An arginine on one strand of the target, an ADP-ribosyl-(dinitrogen reductase) hydrolase from Rhodanobacteraceae, meets our starting nanobody in two ways: through backbone hydrogen bonds and through a salt bridge. Every structure and binding effect here is computed, and none is measured.

Target: MIKFLPDCINKLLVDHQVSQKEVLECFANGEAIYLEDTDEEHRTDPPSWWFMAPTNRNRMLKVCFIRRDGDVVIKTAFEPSSGKHLELYRQRAGLPSCWPSEE

Starting binder: EVQLVESGGGLVQPGGSLTLSCAASGFTFSLNRMAWYRQAPGKKRELVANIALSGRARYMDSVKGRFTISRDNAKNSVYLQMNSLRAEDTAVYYCAASTPSREEPSWGQGTLVTVSS

Predicted complex (target, then binder):
């Protein structure tokens, strides 16, 4: 089950202008390749996971979550300001450089 | 408990067609990305096609235009329509499911497809 805590909902809207619906669209549209965040500045217990995917309106988001008791708890989601996040995701996920576009 | 059961494999002549089915149970099917992989004897397992919850499909280059992946969320099933089959398509075909709540995909037991004269 995908869960949003109340404080997370407000943070997504206020800080990033991202709705719950957009996050759910990312899970539906994504490649289901979830990467562990091993950056020491972001390291958590339980570990954080992330992926990138477009919304239904082709807005590319980075989504961060933790796994808790069989649930997916959303930590943050935002539209990166540069292409570096997307390029990293492609490399780490083993996706082509044209992703998410189909050839 | 996640269970994936493939069916529809068999012996077919070159140029023939088969439809593979995968029935899924034990999880919310509509939240998962589903895929077909195949493994020929002595070779690594390779991604053949996958389909997002939204219905968006992707294919490996060698099967584009010949294979079609589809899903029916109401029946908890995913399908692979295989047309214009070639000898190199001979393999065990596996259904796989990915969910964000688990690190590893779930795998079916596989169904054998043999393309031979």
């Amino acid at each position: 089950m995908i869960k949003f805590l109340p404080d997370c909902i407000n943070k997504l809207l206020v800080d990033h202008q991202v709705s719950q619906k957009e996050v759910l669209e990312c899970f539906a549209n994504g490649e289901a390749i979830y990467l562990e965040d091993t950056d020491e500045e972001h390291r958590t217990d339980p570990p954080s996971w992330w992926f990138m995917a477009p919304t239904n309106r082709n807005r590319m988001l980075k989504v961060c979550f933790i796994r808790r008791d069989g649930d997916v708890v959303i930590k943050t989601a935002f539209e990166p300001s540069s292409g570096k996040h997307l390029e990293l995701y492609r490399q780490r996920a083993g996706l082509p450089s044209c992703w998410p576009s189909e050839e | 408990e996640v269970q994936l059961v493939e069916s529809g494999g068999g012996l077919v002549q070159p140029g023939g067609s088969l439809t593979l089915s995968c029935a899924a149970s034990g999880f919310t099917f509509s939240l998962n990305r589903m895929a077909w992989y195949r493994q020929a004897p002595g070779k690594k397992r390779e991604l053949v096609a996958n389909i997002a919850l939204s219905g968006r499909a992707r294919y490996m280059d060698s099967v584009k235009g010949r294979f079609t992946i589809s899903r029916d969320n109401a029946k908890n099933s995913v399908y692979l329509q295989m047309n214009s089959l070639r000898a190199e398509d001979t393999a065990v075909y596996y259904c796989a499911a990915s969910t964000p709540s688990r690190e590893e995909p779930s795998w079916g037991q596989g169904t054998l497809v043999t393309v031979s004269s």

Numbering is sequential along each chain and follows no antibody scheme. That arginine is target Arg67, and it faces the binder's CDR3 loop, while CDR1 and CDR2 meet target Ala28 through Ala32. We compare each variant with the parent sequence, the best design so far. Residues are the binder's unless marked as the target's.

## Trial 1: Pro100

Does Pro100→Leu leave predicted binding better or worse?

Prediction: Much worse. Pro100 nestles against target Phe27, Tyr34 and Val72, and its backbone hydrogen-bonds to target Arg67. With leucine, no reliable complex emerges. Both side chains are nonpolar, so proline's compact, rigid ring probably matters.

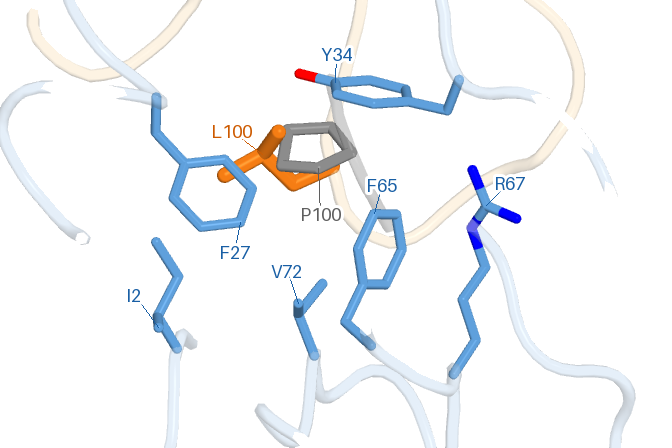
Pro100→Leu near target Phe27, Tyr34 and Val72, with the old side chain gray, the new one orange and target residues blue. In every panel, a dashed line is a polar contact in that particular model; the text goes by what most predictions agree on, which may be fewer bonds.

## Trial 2: Arg56, Arg58, Ser101

Are Arg56→Val, Arg58→Tyr and Ser101→His bad news for modelled binding?

Prediction: Yes, it suffers badly, and the binder's placement becomes uncertain. Arg56 and Ser101 only graze the target, whereas Arg58 forms a salt bridge with target Glu31. Losing that charge pair may contribute, but the edits are not separated.

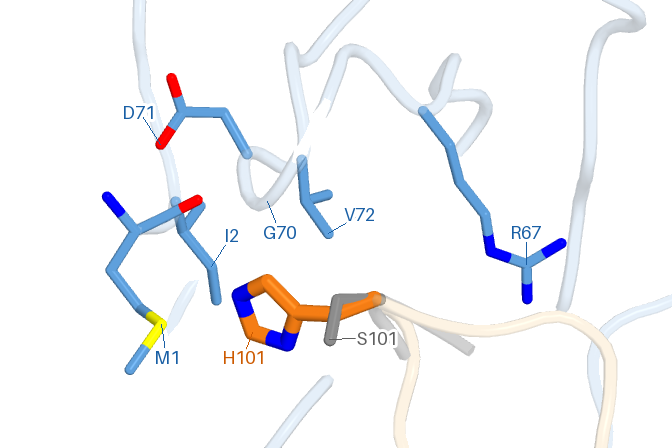
Ser101→His near target Arg67, Gly70 and Val72.

## Trial 3: Ser54, Arg58, Pro100

May I ask whether you expect Ser54→Lys, Arg58→Tyr and Pro100→Glu to harm binding?

Prediction: They do, severely, leaving no dependable pose. In the parent sequence, Ser54 bonds backbone to backbone with target Ala28. The variant enlarges that residue, removes Arg58's charge and brings a carboxylate to proline's nonpolar patch; any of these could hurt.

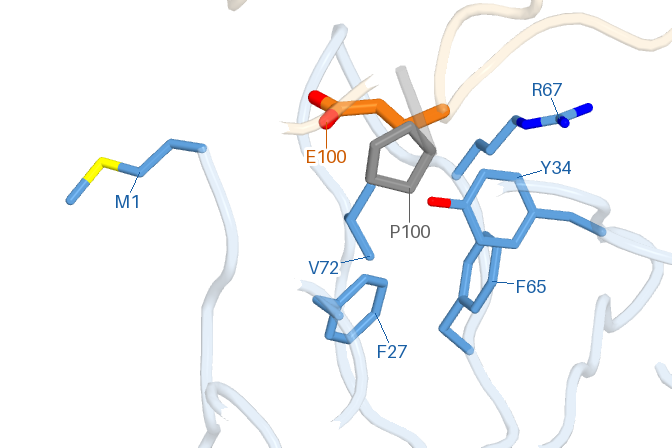
Pro100→Glu near target Phe27, Tyr34 and Phe65.

## Trial 4: Arg33, Arg56, Arg102

Is the variant with Arg33→Thr, Arg56→Ser and Arg102→His an improvement?

Prediction: No, a long step backward. Arg33 pairs with target Glu31 and bonds to the backbone of target Gly30 and Glu31, while Arg102's backbone bonds to target Arg67. With three arginines gone and no trustworthy pose, we cannot single one out.

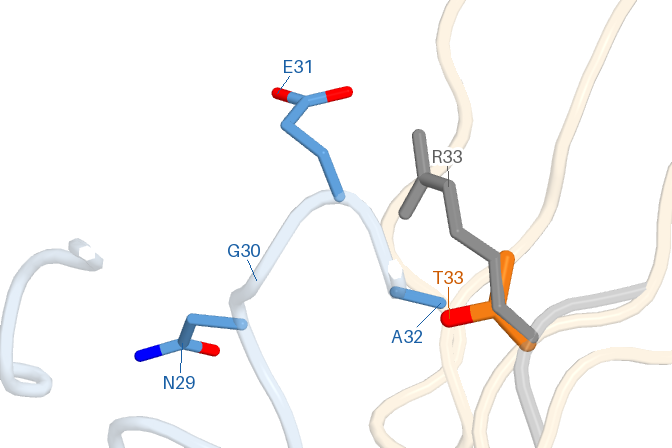
Arg33→Thr near target Gly30, Glu31 and Ala32.

## Trial 5: Tyr59

Tell me, is binding predicted to be better or worse with Tyr59→Arg?

Prediction: Better, and the edit is carried forward. Neither side chain makes a steady target contact, and elsewhere binder Glu103 comes close to target Glu36, a like charge. The contacts do not explain this gain.

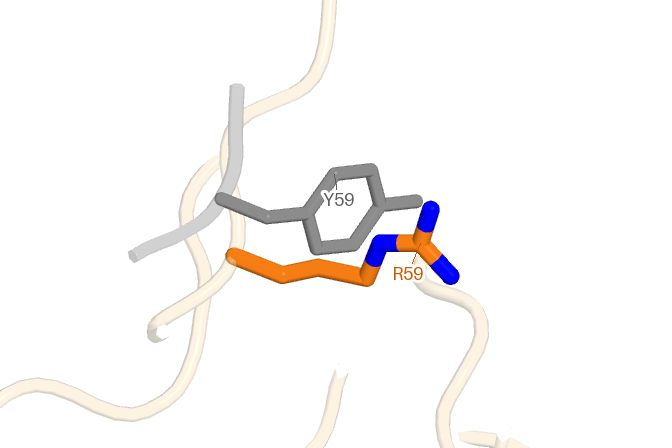
Tyr59→Arg, with no target residue close enough to draw.

## Trial 6: Ala52, Ser54, Ser98

Do Ala52→Asp, Ser54→Asn and Ser98→Glu spell trouble for computed binding?

Prediction: Yes, serious trouble, with no convincing complex. Ser54 now hydrogen-bonds to target Ala28 and Asn29, Ala52 brushes the same stretch, and Ser98 skims target Ala32. Larger side chains, two of them acidic, may fit poorly so near target Glu31.

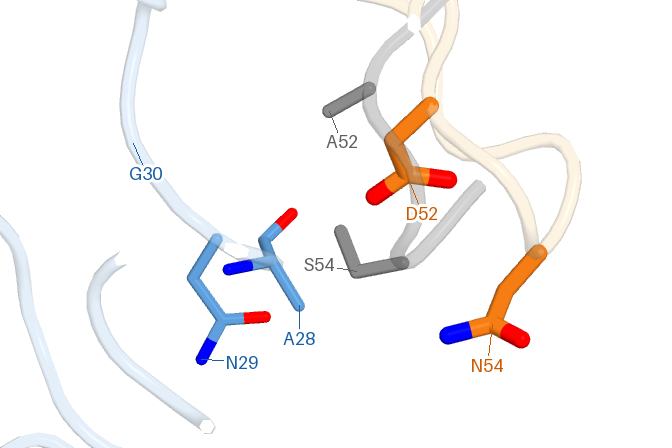
Ser54→Asn and Ala52→Asp near target Ala28, Asn29 and Gly30.

## Trial 7: Leu53

Would you expect Leu53→Ile to be bad news for binding?

Prediction: Yes, binding weakens. Both isomers rest on target Ala28, at the end of a helix, but this variant lacks the hydrogen bond between the two backbones. That loss may explain the decline in this sequence context.

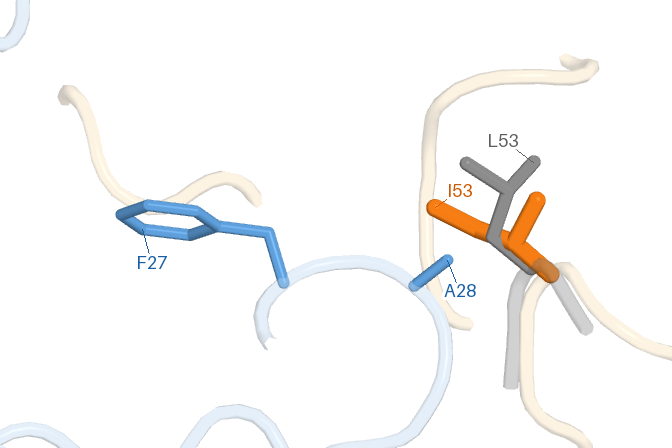
Leu53→Ile beside target Phe27 and Ala28.

## Trial 8: Arg58, Pro100, Ser101

Do Arg58→Ser, Pro100→Tyr and Ser101→Met improve on the parent sequence?

Prediction: No, they fall far behind, and the pose is unresolved. Arg58 and Ser101 make only glancing contacts in this parent sequence. Removing proline from its aromatic patch is the likeliest cause, given trial 1, though the other edits may contribute.

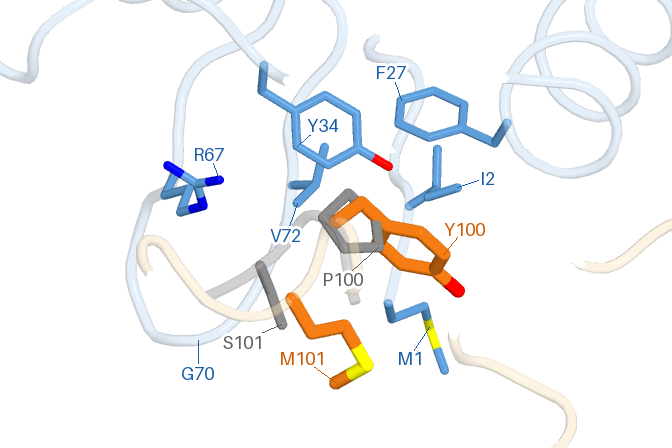
Pro100→Tyr and Ser101→Met near target Phe27, Tyr34 and Arg67.

## Trial 9: Ala57, Ser101, Glu103

Do Ala57→Leu, Ser101→Arg and Glu103→Gln leave modelled binding better or worse?

Prediction: Much better, and all three are carried forward. Binder Glu103 lies against target Trp49 but near the negative target Glu36. Neutral Gln103 keeps the tryptophan contact, adds packing on target Tyr34 and Arg67, and hydrogen-bonds to the former's backbone and to the latter.

Arg101 reaches target Gly70 and bonds through its backbone to target Arg67, while Leu57 has no steady partner. Relief of charge repulsion plausibly helps, but the gain belongs to the set.

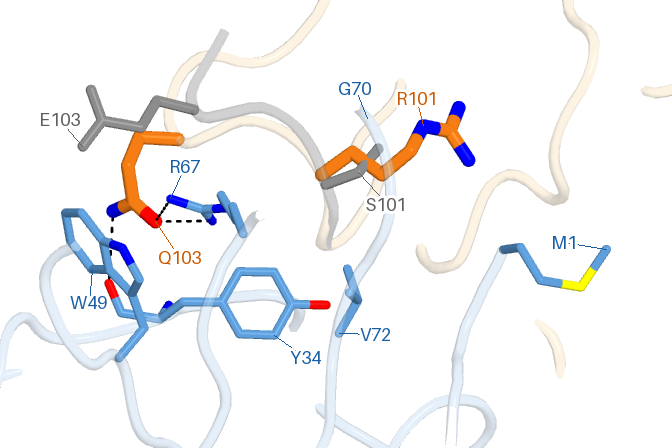
Glu103→Gln and Ser101→Arg near target Tyr34, Trp49, Arg67 and Gly70.

## Trial 10: Gln103

Is Gln103→Glu bad news for predicted binding?

Prediction: Yes, it drops sharply. Glutamate retains only the packing on target Trp49, and Arg101 loses its hold on target Gly70. This reversal isolates position 103: the side chains are nearly the same shape, so charge and the amide's ability to donate hydrogen bonds are the likely differences.

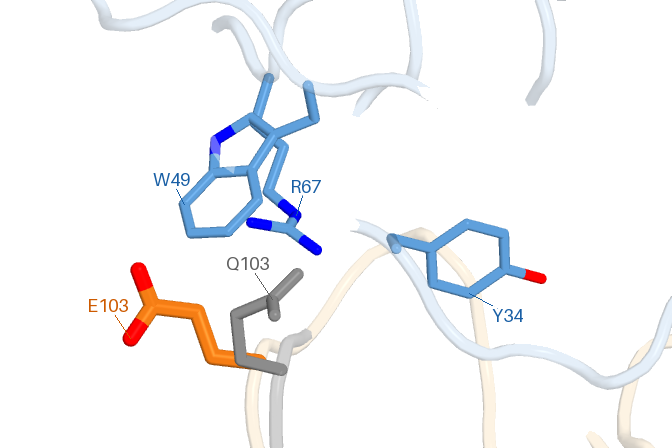
Gln103→Glu near target Tyr34, Trp49 and Arg67.

## Trial 11: Ala52, Leu53, Ser98

May I ask whether Ala52→Phe, Leu53→Arg and Ser98→Met are expected to hurt binding?

Prediction: Yes, heavily, and the binder finds no clear position. Ala52 now sits against target Asn29 and Leu53 against target Ala28, while Ser98 hardly reaches the target. Where the backbones approach so closely, there may be little room for added bulk.

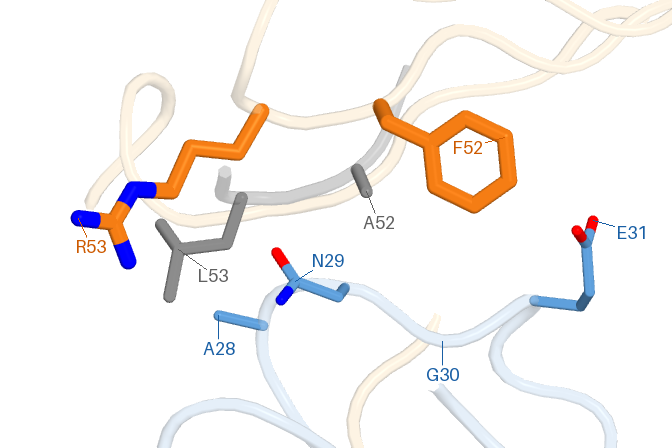
Ala52→Phe and Leu53→Arg along target Ala28 to Glu31.

## Trial 12: Asn32, Arg56, Arg102

Is the variant with Asn32→Pro, Arg56→Gln and Arg102→Trp a step forward?

Prediction: No, a large step back, without a credible pose. Asn32 hydrogen-bonds to the backbone of target Phe27, Arg56 leans on target Asn29, and Arg102 grazes target Arg67. Proline cannot donate a hydrogen bond and may distort CDR1, one possible cause among several.

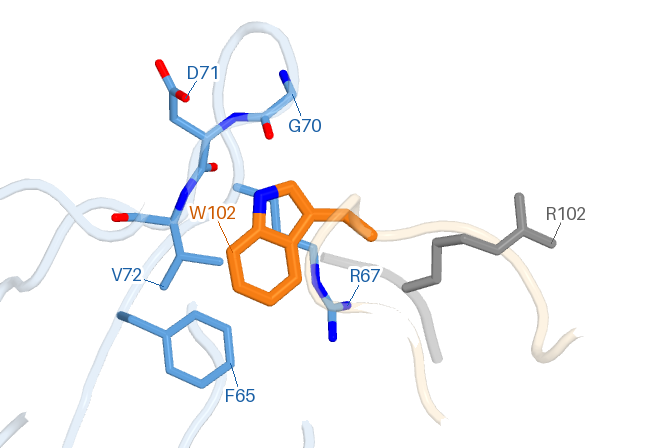
Arg102→Trp near target Phe65, Arg67 and Asp71, with the variant laid onto the parent sequence's pose.

## Trial 13: Thr99, Arg101, Gln103

Tell me, do Thr99→Phe, Arg101→Gln and Gln103→Phe raise or lower computed binding?

Prediction: They lower it greatly, leaving the geometry in doubt. Phenylalanine cannot make Gln103's side-chain hydrogen bonds, and a ring replacing Thr99 might crowd target Tyr34, which threonine just reaches. Arg101's contact with target Gly70 is also at stake.

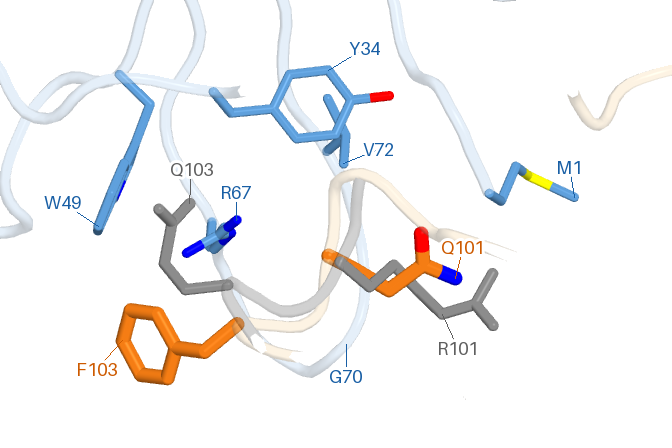
Gln103→Phe and Arg101→Gln near target Tyr34, Trp49 and Arg67.

## Trial 14: Arg33, Leu53, Arg101

Do Arg33→Thr, Leu53→Ile and Arg101→Phe spell trouble for predicted binding?

Prediction: No, binding improves, and all three are carried forward. Phe101 trades arginine's contacts for packing on target Met1, Ile2, Asp71 and Val72, a largely nonpolar surface suited to a ring. Thr33 keeps contact with target Ala32 but gives up arginine's salt bridge and hydrogen bonds. Ile53 retains the backbone bond missing in trial 7, so isoleucine does not always break it.

Elsewhere, Asn50 bonds to target Glu31, Arg56 bonds to target Asn58, and Arg58 meets target Trp99, while Asn32 and Gln103 lose hydrogen bonds. No single edit can claim the gain.

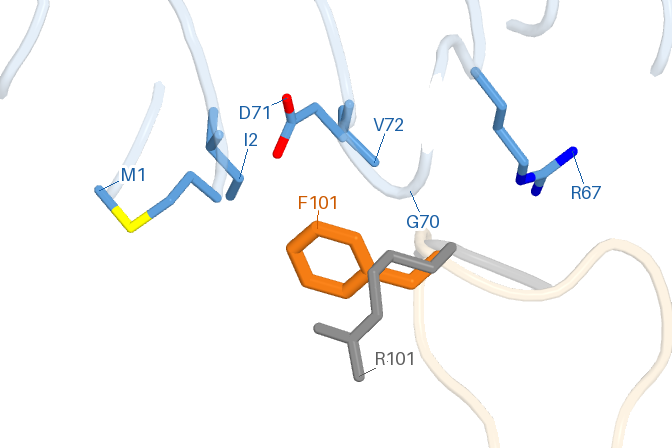
Arg101→Phe near target Met1, Ile2, Asp71 and Val72.

## Trial 15: Leu57

Would you expect Leu57→Tyr to harm binding?

Prediction: It neither harms nor helps appreciably, so Leu57 stays. Unlike leucine, tyrosine rests against target Glu102 and pairs backbones with it, and Arg59 gains a salt bridge to that residue. These extra contacts with the target's tail bring no evident benefit.

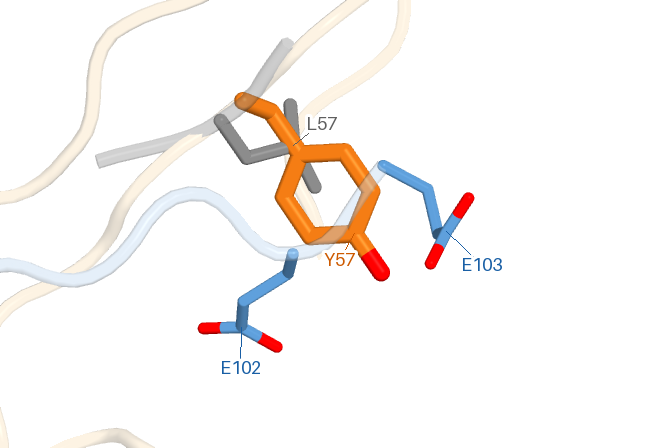
Leu57→Tyr beside target Glu102 and Glu103.

## Trial 16: Asn50, Leu57, Thr99

Do Asn50→Lys, Leu57→Arg and Thr99→Ile improve on the parent sequence?

Prediction: No, they are far worse, with no reliable placement. Of the three original residues, only Asn50 has a firm contact, its hydrogen bond to target Glu31. Lysine offers a complementary charge but may be too long, and the other edits cannot be cleared.

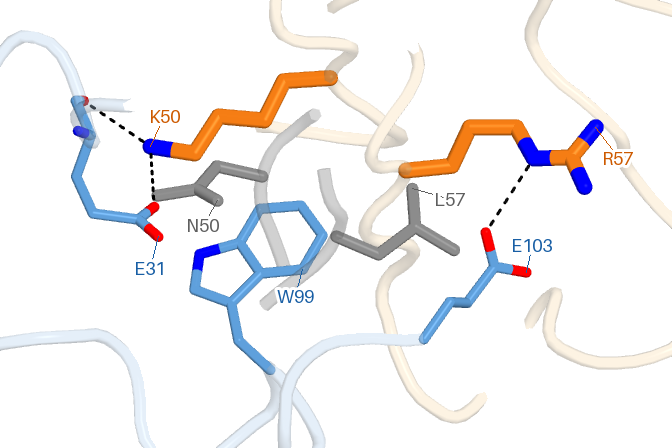
Asn50→Lys and Leu57→Arg near target Glu31, Trp99 and Glu103.

## Trial 17: Ile53, Arg59, Pro100

Is modelled binding better or worse with Ile53→Tyr, Arg59→His and Pro100→Glu?

Prediction: Much worse, and the binder shifts. Glu100 keeps none of proline's contacts, as we might expect of a charge facing nonpolar residues. Tyr53 holds the backbone bond to target Ala28 but loses the packing. His59 scarcely reaches target Glu103, with which Arg59 by now forms a salt bridge. Each loss may contribute.

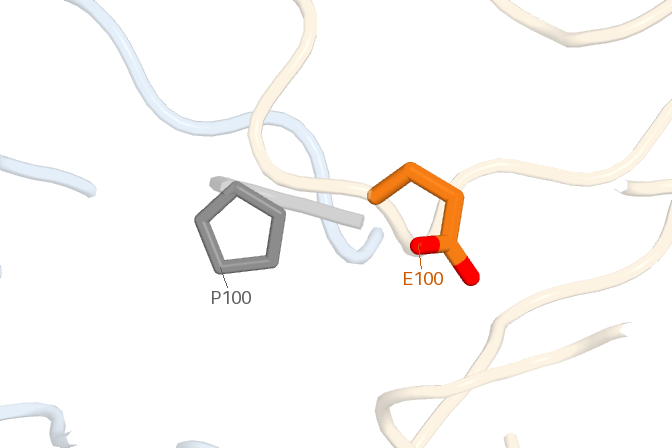
Pro100→Glu, with the old binder laid onto the new pose and no target residue close enough to draw.

## Trial 18: Ser54, Arg58, Arg59

Are Ser54→Asp, Arg58→Lys and Arg59→Lys bad news for computed binding?

Prediction: Yes, it falls steeply. Asp54 loses serine's hydrogen bonds to target Ala28 and Asn29. Lys58 still touches target Glu31, but without arginine's salt bridge or its packing on target Pro96 and Trp99, and Lys59 loses the bridge to target Glu103. Arginine's flat, many-donor head may matter beyond its charge, or aspartate may displace the whole loop.

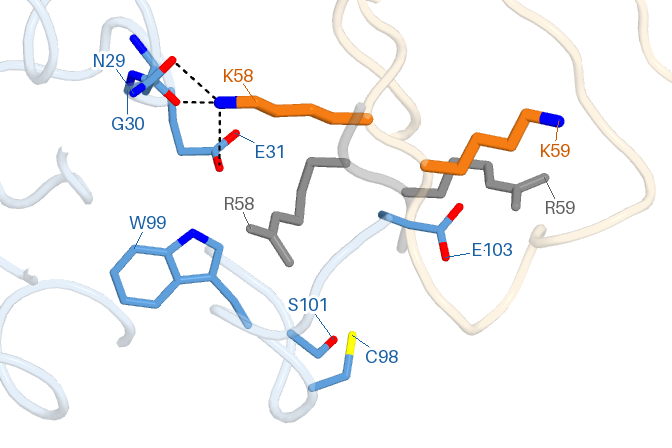
Arg58→Lys and Arg59→Lys near target Glu31, Trp99 and Glu103.

## Trial 19: Phe101

May I ask whether you expect Phe101→Glu to hurt binding?

Prediction: No, binding is about equal, and Phe101 stays. Glutamate keeps contact with target Val72 and hydrogen-bonds to the backbone of target Met1, while Lys64 newly touches target Glu103. The polar bond may offset the lost ring packing.

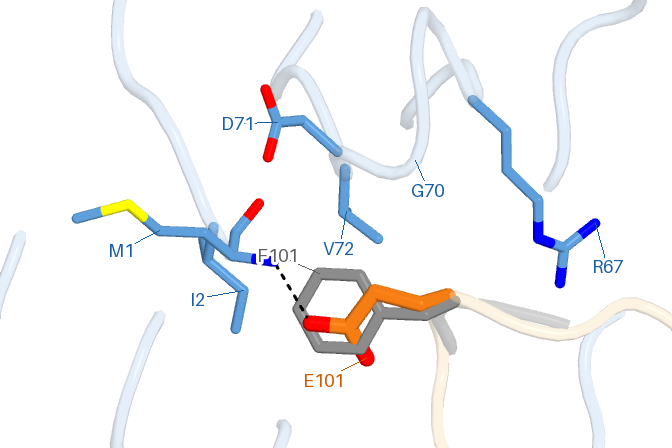
Phe101→Glu near target Met1, Ile2 and Val72.

## What this target wants

The best design overall comes from trial 14: EVQLVESGGGLVQPGGSLTLSCAASGFTFSLNTMAWYRQAPGKKRELVANIAISGRLRRMDSVKGRFTISRDNAKNSVYLQMNSLRAEDTAVYYCAASTPFRQEPSWGQGTLVTVSS

It carries Arg33→Thr, Leu53→Ile, Ala57→Leu, Tyr59→Arg, Ser101→Phe and Glu103→Gln. It is predicted to bind far better than the start, with a confidently modelled interface.

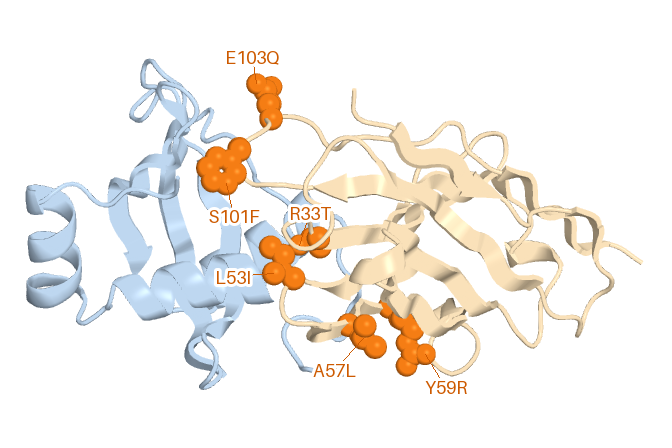
The final complex, with the target pale blue, the binder pale orange and side chains that differ from the start as orange spheres.

In CDR3, the predictions favor Pro100 against target Phe27, Tyr34, Phe65 and Val72, with the loop's backbone bonded to target Arg67. They prefer neutral glutamine at position 103, beside target Trp49. Position 101 is more permissive, accepting phenylalanine or glutamate about equally.

In CDR2, they favor small Ala52 and Ser54 flanking an aliphatic residue 53, close against target Ala28 and Asn29. Asn50 and the arginines at 56, 58 and 59 complement the acidic target Glu31, Glu102 and Glu103. Most of these preferences rest on combined edits and are less certain.

Above all, the predictions argue against replacing binder Pro100 or placing glutamate at binder position 103. More tentatively, they advise keeping bulk and charge away from positions 52 and 54, and leaving the CDR2 arginines in place.